How can a nanobody hold a site that is part polar backbone and part greasy side chain? The site here, on a DUF2922 domain-containing protein from Staphylococcus, combines a β-strand with the end of a helix and the loop that follows. A strand edge offers hydrogen bonds to a well-aligned partner, while the nonpolar groups beside it need covering without crowding.

Target sequence: MSKTLELIFLNAANKPVKLQIPDLTQDVSEESARNAMNTLLETNALNPTAGKPVAVKSAQIIEKETHIIF

Starting nanobody: QVQLQESGGGLVQAGGSLRLSCAASGRTSSIAATGWFRQAPGKEREFVAAISRRGDYTKYVDSVKGRFTISRDNSKNTVYLEMNSLKPEDTAVYYCGALGLDPISDTTFYLTIYWGQGTQVTVSS

Backbone model:
């Protein structure tokens, strides 16, 4: 079972920019996620070809569970 | 696929100065930001300073503002931490950390965090 933290921003064209952090081993609070996302916006660390993010949209955890059939 | 090597640590008297270096090798083009963290004996690793790939954004923890300066030389793939007015409470192992971003699509990135092995800084009173 693996967890991926997905941070979703919006660029100036109101289109999503997503950052995936795989293999999450710790719980993520709303406060810590918002703080990390605001910091990432302020640092201009993300420079996607579709346009850099300008706003926070959402954060979510994606869980994948694999059941071996054989 | 990114290796980070710290250097420049050592023993210095209070009020003194040191300059730490973090040399990156490997897939350095994927690095979006680099930072310094420190861990004193018996304490958790704490953030010290960070700089963006382009060098146009820096951030410092309050306790080092005005004393420490982070900078980078992209021609050498190296990030520096200039530490001035050092205090005994700055004593710690200093680690370089880097954020690697790998695009999955036009709008989605995979984030990886790389760490160096650390360099000891000891500030005597």
């Amino acid at each position: 079972m693996s967890k991926t933290l997905e941070l979703i921003f919006l660029n100036a064209a109101n289109k999503p920019v997503k950052l995936q952090i795989p293999d999450l081993t710790q719980d993520v609070s709303e406060e810590s996620a918002r703080n990390a996302m605001n910091t990432l916006l302020e640092t201009n660390a993300l420079n996607p070809t579709a346009g850099k993010p300008v706003a926070v949209k959402s954060a979510q955890i994606i869980e994948k569970e694999t059941h071996i059939i054989f | 696929q990114v290796q980070l090597q710290e250097s420049g640590g050592g023993l210095v008297q209070a009020g003194g100065s040191l300059r730490l270096s973090c040399a990156a090798s490997g897939r350095t083009s994927s690095i979006a930001a680099t930072g310094w963290f420190r861990q004193a004996p018996g304490k958790e690793r704490e953030f010290v300073a960070a700089i963006s790939r382009r060098g146009d954004y820096t951030k410092y923890v309050d306790s080092v503002k005005g004393r420490f300066t982070i900078s980078r030389d992209n021609s050498k793939n190296t990030v520096y931490l200039e530490m001035n007015s050092l205090k005994p409470e700055d004593t710690a192992v200093y680690y370089c950390g880097a954020l690697g971003l790998d695009p999955i699509s036009d709008t989605t990135f995979y984030l990886t965090i790389y760490w160096g092995q650390g360099t000891q800084v000891t500030v005597s009173s």

Nothing here has been assayed; the structures and all effects on binding are computed. Numbering is sequential along each chain, with no antibody scheme applied.

In the starting model, the binder's CDR3 runs along the target strand. Binder T107, F109 and L111 make backbone hydrogen bonds with target K18 or Q20, and binder T108 and Y110 lie against the same strand. Binder L101 meets target L46 in the loop, and Y57 in CDR2 meets target T43 on the helix. Every mutation is made in the baseline, meaning the best binder so far.

## Variant 1: T108H

What happens to predicted affinity when T108H is introduced into the binder?

Result: It falls. Binder T108 rests against target K18 and Q20, but with histidine there the model cannot place the binder reliably. The ring may be an awkward fit between those long side chains. T108 stays.

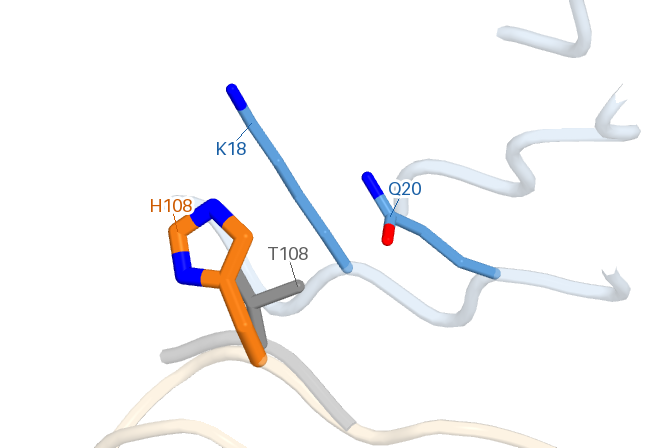
T108H beside target K18 and Q20, with the old side chain gray, the new one orange and target residues blue. The close-ups each come from a single predicted structure, whose polar contacts are dashed; only those that persist from model to model count as bonds in the text.

## Variant 2: D56R

Is the D56R variant predicted to bind worse than the baseline?

Result: No, they are comparable. Neither aspartate nor arginine at this CDR2 position keeps a steady contact with the target, which probably explains why reversing the charge matters so little. The baseline is unchanged.

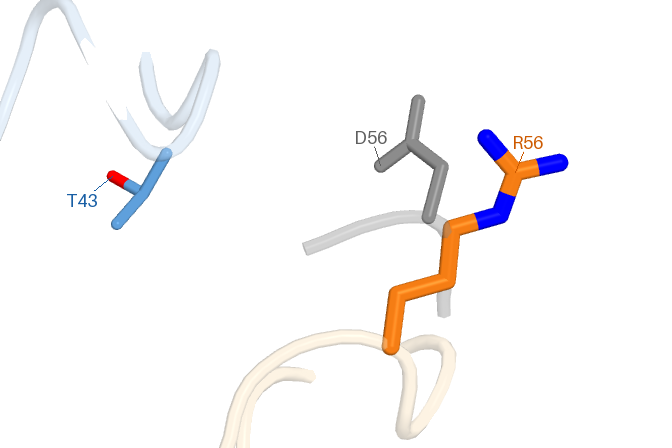
D56R shown with target T43.

## Variant 3: T108D

Say we engineer T108D into the binder. Is the prediction a gain, a loss or no real change?

Result: No real change. Aspartate keeps contact with target K18 and hydrogen-bonds to its backbone, but lets go of target Q20. Binder I104 now reaches Q20, and binder D106 forms backbone hydrogen bonds with target T49 and A50. The gains and losses seem to cancel, and T108 is retained.

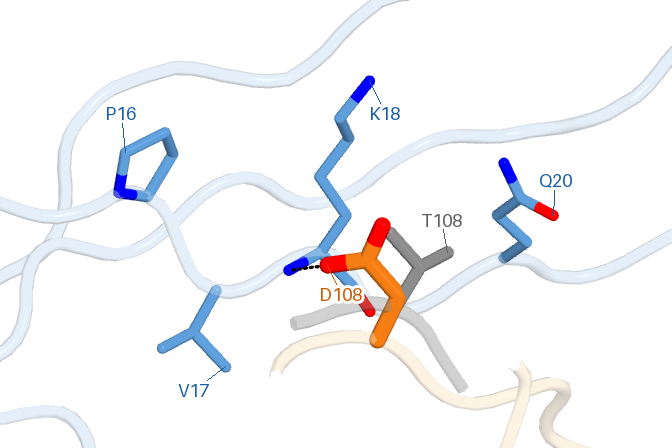
T108D with target P16, V17, K18 and Q20.

## Variant 4: S52H/K59H/T108Q

Is S52H/K59H/T108Q expected to be a stronger or weaker binder than the baseline?

Result: Neither, it is about on par. The binder adopts a different pose, in which Q108 touches target S29 instead of K18 and Q20. In CDR2, H52 reaches target P22 where serine had no steady contact, and position 59 still has none. Similar outcomes can thus conceal different interfaces. None of these mutations is kept.

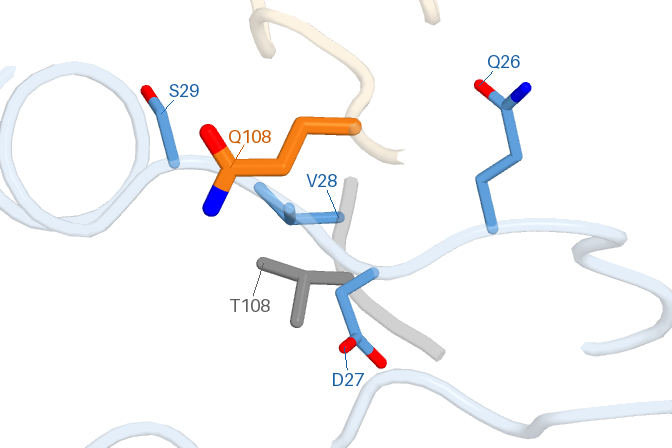
T108Q with target Q26, D27, V28 and S29, the old binder overlaid on the new pose.

## Variant 5: T107D

How does predicted affinity respond to T107D?

Result: It rises. This CDR3 position keeps its backbone hydrogen bond with target K18 and now also nestles against that residue. A carboxylate plausibly suits the positively charged lysine, although no salt bridge is seen. Binder Y57 adds contact with target N44, and binder F109 with target L19. T107D joins the baseline.

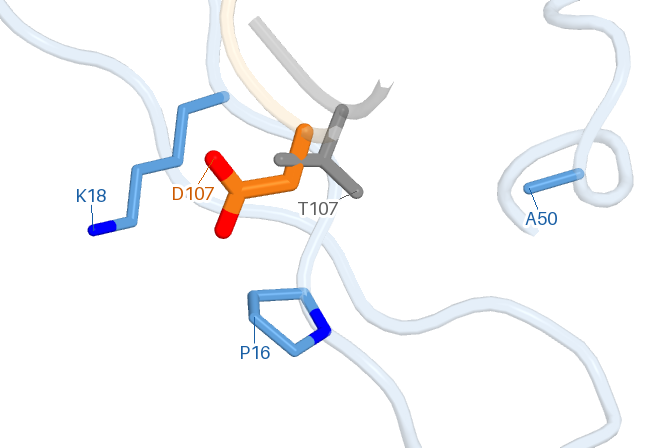
T107D with target P16, K18 and A50.

## Variant 6: K59N

Does K59N make the binder worse than the baseline in the prediction?

Result: Yes, worse. Binder K59 only grazes target T39, E42 and T43, yet with asparagine no dependable pose emerges. Losing a positive charge near E42 might contribute, but such faint contacts do not really explain the result. K59 stays.

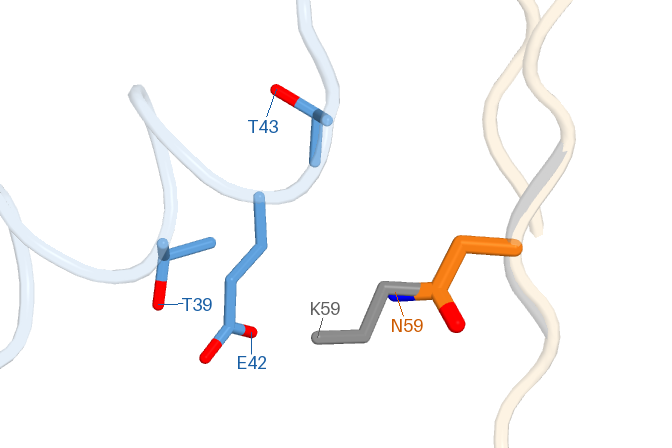
K59N with target T39, E42 and T43, the variant overlaid on the earlier design's pose.

## Variant 7: T108I

Suppose the binder carries T108I. Gain, loss or no real change in modelled binding?

Result: Loss. The pose shifts, taking position 108 from target K18 and Q20 to target D27, V28 and S29. Binder Y57, F109 and L111 lose their contacts with target N44, L19 and I21, respectively. Isoleucine shares threonine's branching but is larger and lacks the hydroxyl, which may suit the polar neighbours poorly. It is dropped.

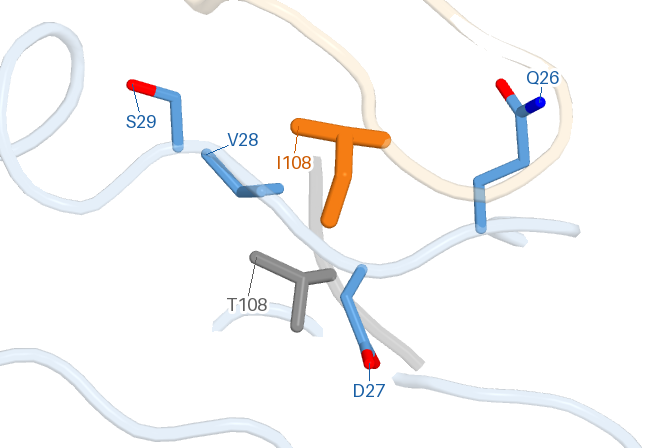
T108I with target Q26, D27, V28 and S29, the old binder overlaid on the new pose.

## Variant 8: T108E

Is the T108E variant a stronger or weaker predicted binder than the baseline?

Result: Much weaker. The contacts of binder T108 with target K18 and Q20 give way to an uncertain pose, so a nearby lysine is no guarantee that an acid helps. Aspartate was tolerated here, but it is shorter and was tried before D107 arrived next door. Length or adjacent negative charges could be responsible. T108 remains.

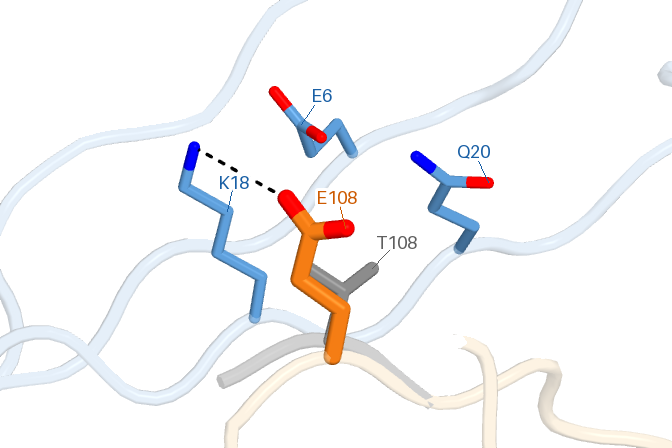
T108E with target E6, K18 and Q20.

## Variant 9: D107F

What happens to computed affinity when D107F is introduced?

Result: It falls. Binder D107 lies against target K18 and bonds to its backbone, whereas the phenylalanine variant finds no reliable placement. A bulky, uncharged ring presumably suits this spot less well than a short acid. D107 is kept.

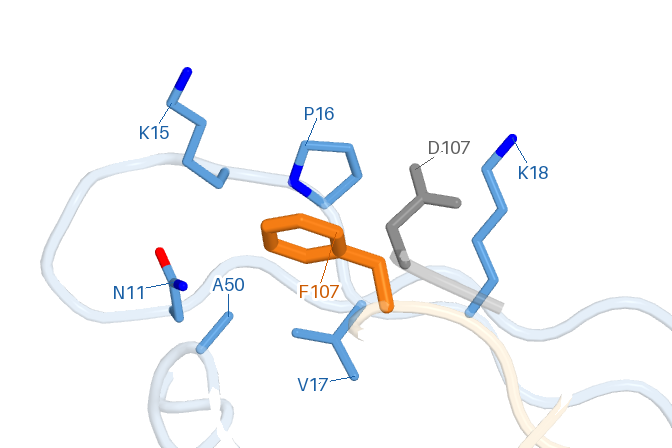
D107F with target N11, K15, P16, V17, K18 and A50.

## Variant 10: Y57K/I104R/T108S

Is Y57K/I104R/T108S predicted to bind worse than the baseline?

Result: Yes, far worse. In the baseline, binder Y57 covers target T43 and N44, I104 brushes target Q20, and T108 meets K18 and Q20. The variant has no trustworthy pose. It removes an aromatic ring, adds positive charge and trims the threonine all at once, so no single mutation can be blamed. All are discarded.

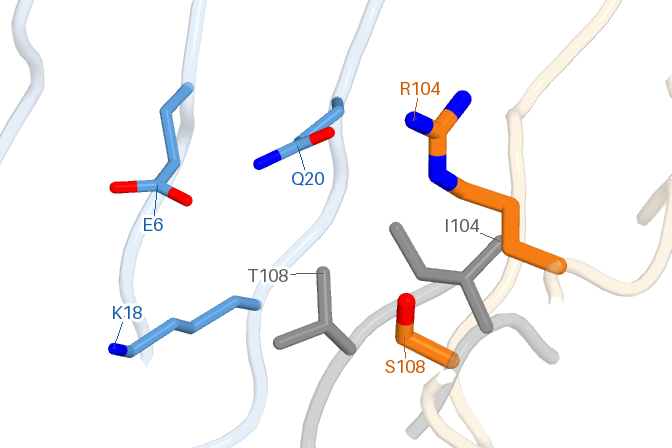
T108S and I104R with target E6, K18 and Q20, the variant overlaid on the earlier design's pose.

## Variant 11: D107L

Say we put D107L into the binder. Should we expect a gain, a loss or no real change?

Result: A predicted loss. The model no longer settles on a pose, leaving the former contacts with target K18 in doubt. Leucine branches like aspartate but is nonpolar. Together with threonine and phenylalanine, this suggests that the charge beside K18 is what helps. D107 stays.

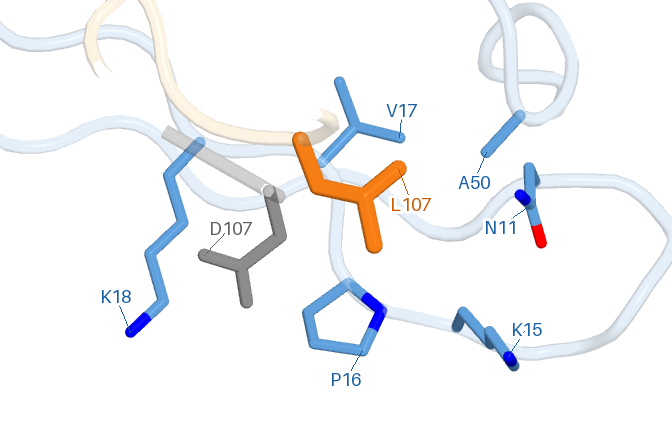
D107L with target N11, K15, P16, V17, K18 and A50.

## Variant 12: L111I

Is L111I modelled as a stronger or weaker binder than the baseline?

Result: Weaker. Isoleucine preserves the backbone hydrogen bond with target Q20 and the contact with I21, and even adds target L19. Meanwhile, binder Y57 loses target N44. Branching closer to the backbone may alter how CDR3 sits, but the contacts offer no clear explanation. L111 is retained.

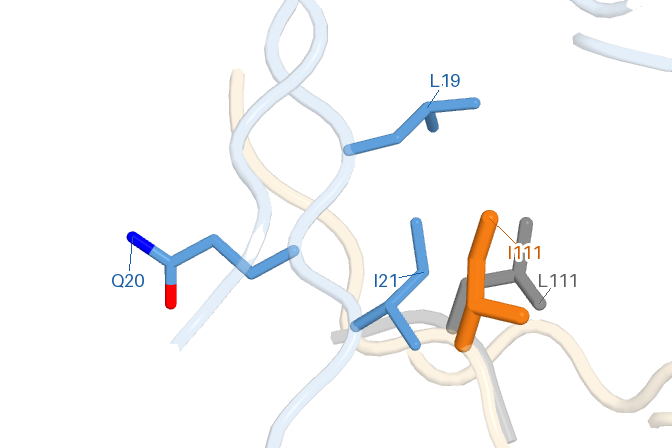
L111I with target L19, Q20 and I21.

## Variant 13: Y110N

What does Y110N do to predicted affinity?

Result: Affinity falls sharply. Binder Y110 leans on target Q20, and with asparagine the binder's position becomes uncertain. This small polar residue offers less packing surface and generally favors strands less than tyrosine does. Either could matter between binder F109 and L111, which both bond to the target backbone. The mutation is not kept.

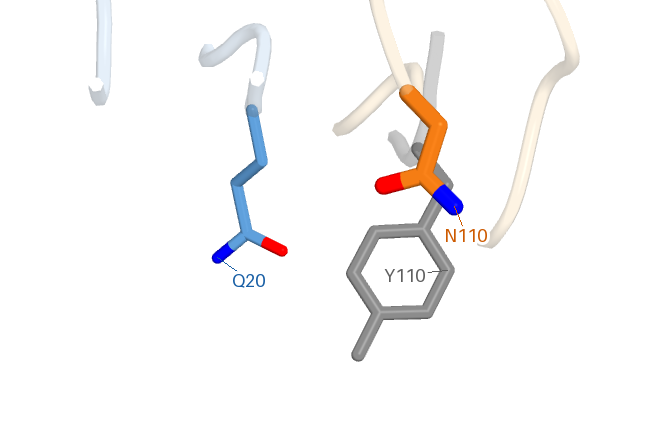
Y110N with target Q20.

## Variant 14: Y57W/T108S/Y110F

Is the Y57W/T108S/Y110F variant expected to bind worse than the baseline?

Result: Yes, worse. Binder W57 spreads over target T39, E42 and T43 and hydrogen-bonds to the E42 backbone, while giving up N44. Binder F110 keeps target Q20 and adds P22. However, S108 loses target Q20 and only skims K18. That loss may outweigh the additions, though the effects cannot be separated. The baseline stands.

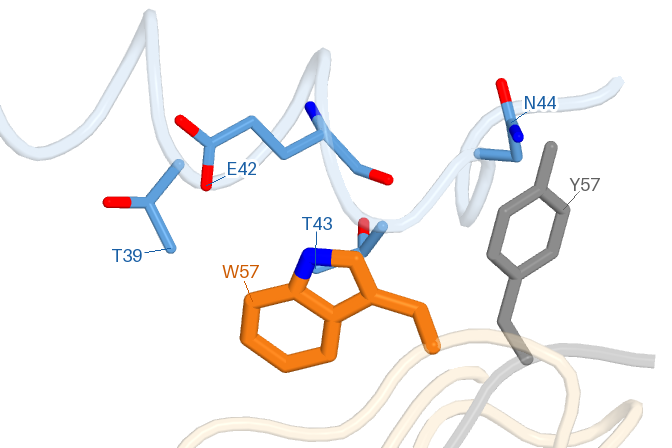
Y57W with target T39, E42, T43 and N44.

## Variant 15: A33F/P103D/Y110I

Suppose we engineer in A33F/P103D/Y110I. Gain, loss or no real change in predicted binding?

Result: Gain. In CDR1, A33 hardly reaches target A45, whereas F33 presses against both T43 and A45. Binder I110 keeps target Q20 and adds P22, and position 103 has no steady contact before or after. Elsewhere, binder L101 picks up target L19, F109 trades L19 for target V17, and Y57 loses target N44.

Better nonpolar coverage of the helix end and strand is a plausible cause, but no one mutation can claim the credit. All three enter the baseline.

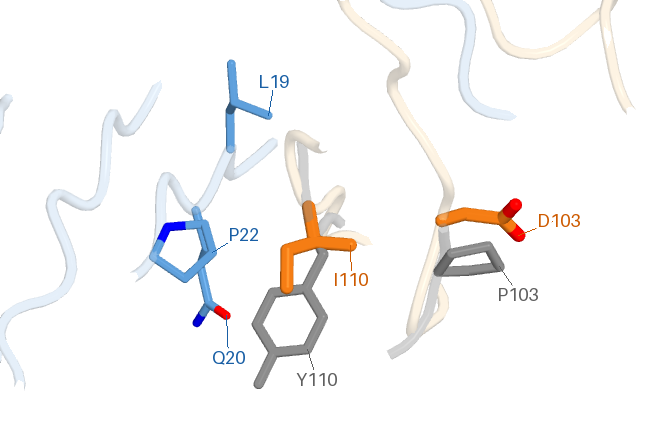
Y110I and P103D with target L19, Q20 and P22.

## Variant 16: L101I

Is the L101I variant a stronger or weaker binder than the baseline, as modelled?

Result: Stronger. Binder L101 touches target L19, A45 and L46. Isoleucine keeps only L46, while binder L111 takes up contact with L19. The isomer may let the nonpolar side chains of CDR3 fit together better, even though it touches less of the target itself. L101I is carried forward.

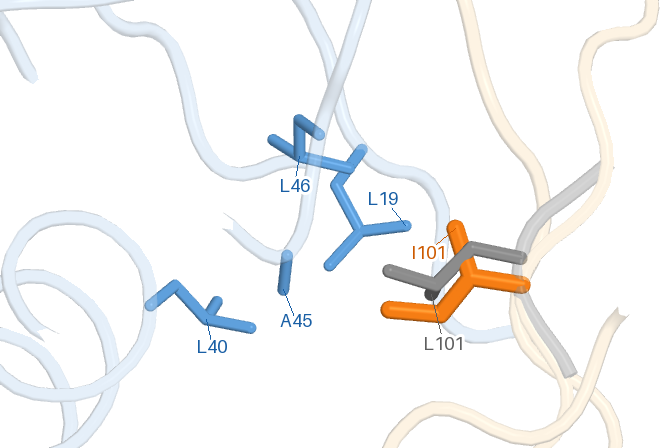
L101I with target L19, L40, A45 and L46.

## Variant 17: F109Y

What happens to expected affinity when F109Y is introduced?

Result: It falls. Both rings sit among target V17, L19, L46 and P48, with the same backbone hydrogen bonds to K18 and Q20, so the contacts alone do not account for the difference. The likely cost is placing a hydroxyl in a nonpolar patch, where it sheds water without finding a partner. F109 stays.

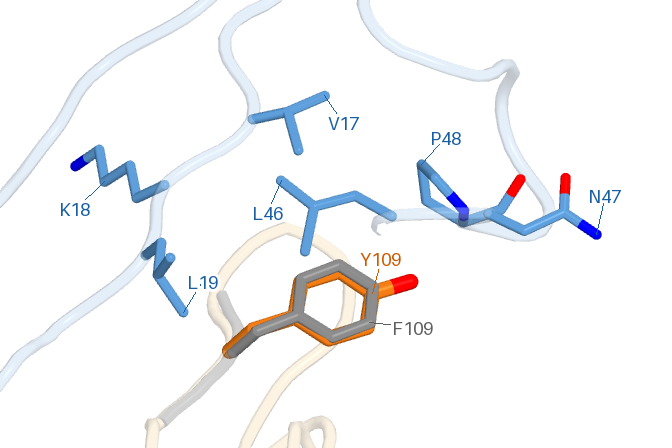
F109Y with target V17, K18, L19, L46, N47 and P48.

## Variant 18: L99F/F109Y/T112R

Does L99F/F109Y/T112R bind worse than the baseline in the model?

Result: Yes, worse. CDR3 positions 99 and 112 have no steady target contact before or after. Binder Y109 again keeps the contacts of phenylalanine, while binder L111 loses target L19. F109Y is unfavorable alone and could explain the outcome, and its companions fail to rescue it. None is adopted.

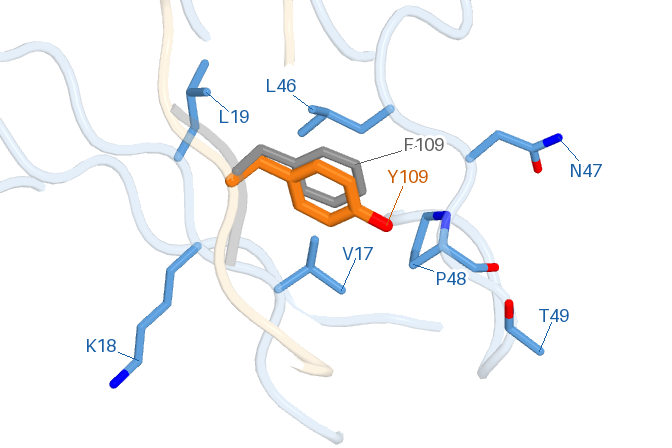
F109Y with target V17, K18, L19, L46, N47, P48 and T49.

## Variant 19: F33M

Say we introduce F33M. Is the computed outcome a gain, a loss or no real change?

Result: A large loss. In the current baseline, binder F33 lies across target T39 and T43. Methionine reaches only T43, and binder Y57 loses T39 too. A broad, rigid ring appears to cover the helix and support Y57 in a way that a flexible chain cannot. F33 is kept.

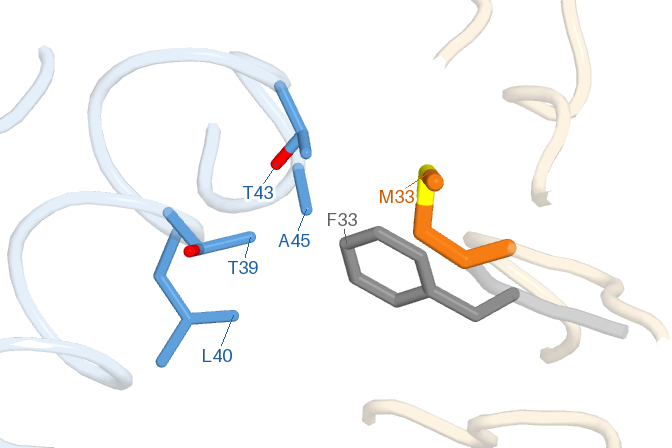
F33M with target T39, L40, T43 and A45.

## What the target wants

The best design overall is variant 16, which carries A33F/L101I/P103D/T107D/Y110I. It is predicted to bind far better than the starting nanobody, and its interface is modelled with confidence.

Final sequence: QVQLQESGGGLVQAGGSLRLSCAASGRTSSIAFTGWFRQAPGKEREFVAAISRRGDYTKYVDSVKGRFTISRDNSKNTVYLEMNSLKPEDTAVYYCGALGIDDISDDTFILTIYWGQGTQVTVSS

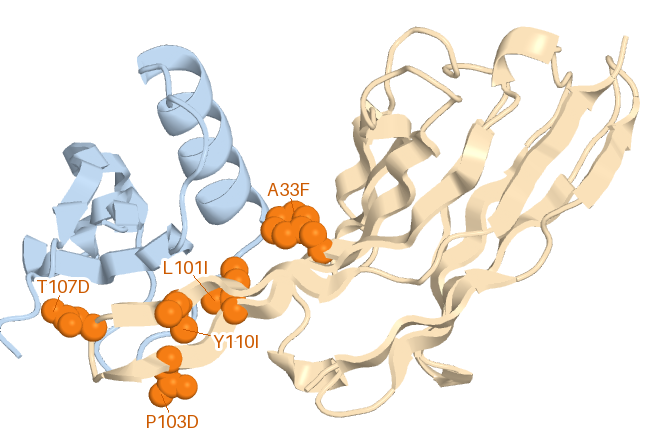
The whole final complex, with the target pale blue, the binder pale orange and side chains that differ from the start as orange spheres.

The predictions favor a CDR3 that pairs with the target strand, through backbone hydrogen bonds from binder positions 107, 109 and 111 to target K18 and Q20. Beside those polar residues they favor short side chains: aspartate at 107 and threonine at 108. Nothing tried at 108 improves on threonine, and several replacements move or unsettle the pose.

The nonpolar surface calls for closely fitted hydrophobic groups. Binder F109 covers target V17, L19, L46 and P48, L111 meets target L19 and I21, and I101 meets target L46. Shape matters, since isoleucine is preferred at 101 and leucine at 111. Position 110 seems to need a sizeable side chain with nonpolar surface, here isoleucine against target P22, though its own benefit is never isolated. On the helix, the favored design places the aromatic rings of binder F33 and Y57 over target T39 and T43.

In the binder, the predictions argue against phenylalanine or leucine at 107; histidine, isoleucine or glutamate at 108; tyrosine at 109; asparagine at 59 or 110; and methionine at 33. They also warn against judging a mutation by its added contacts, because the fit of its neighbours can change with it.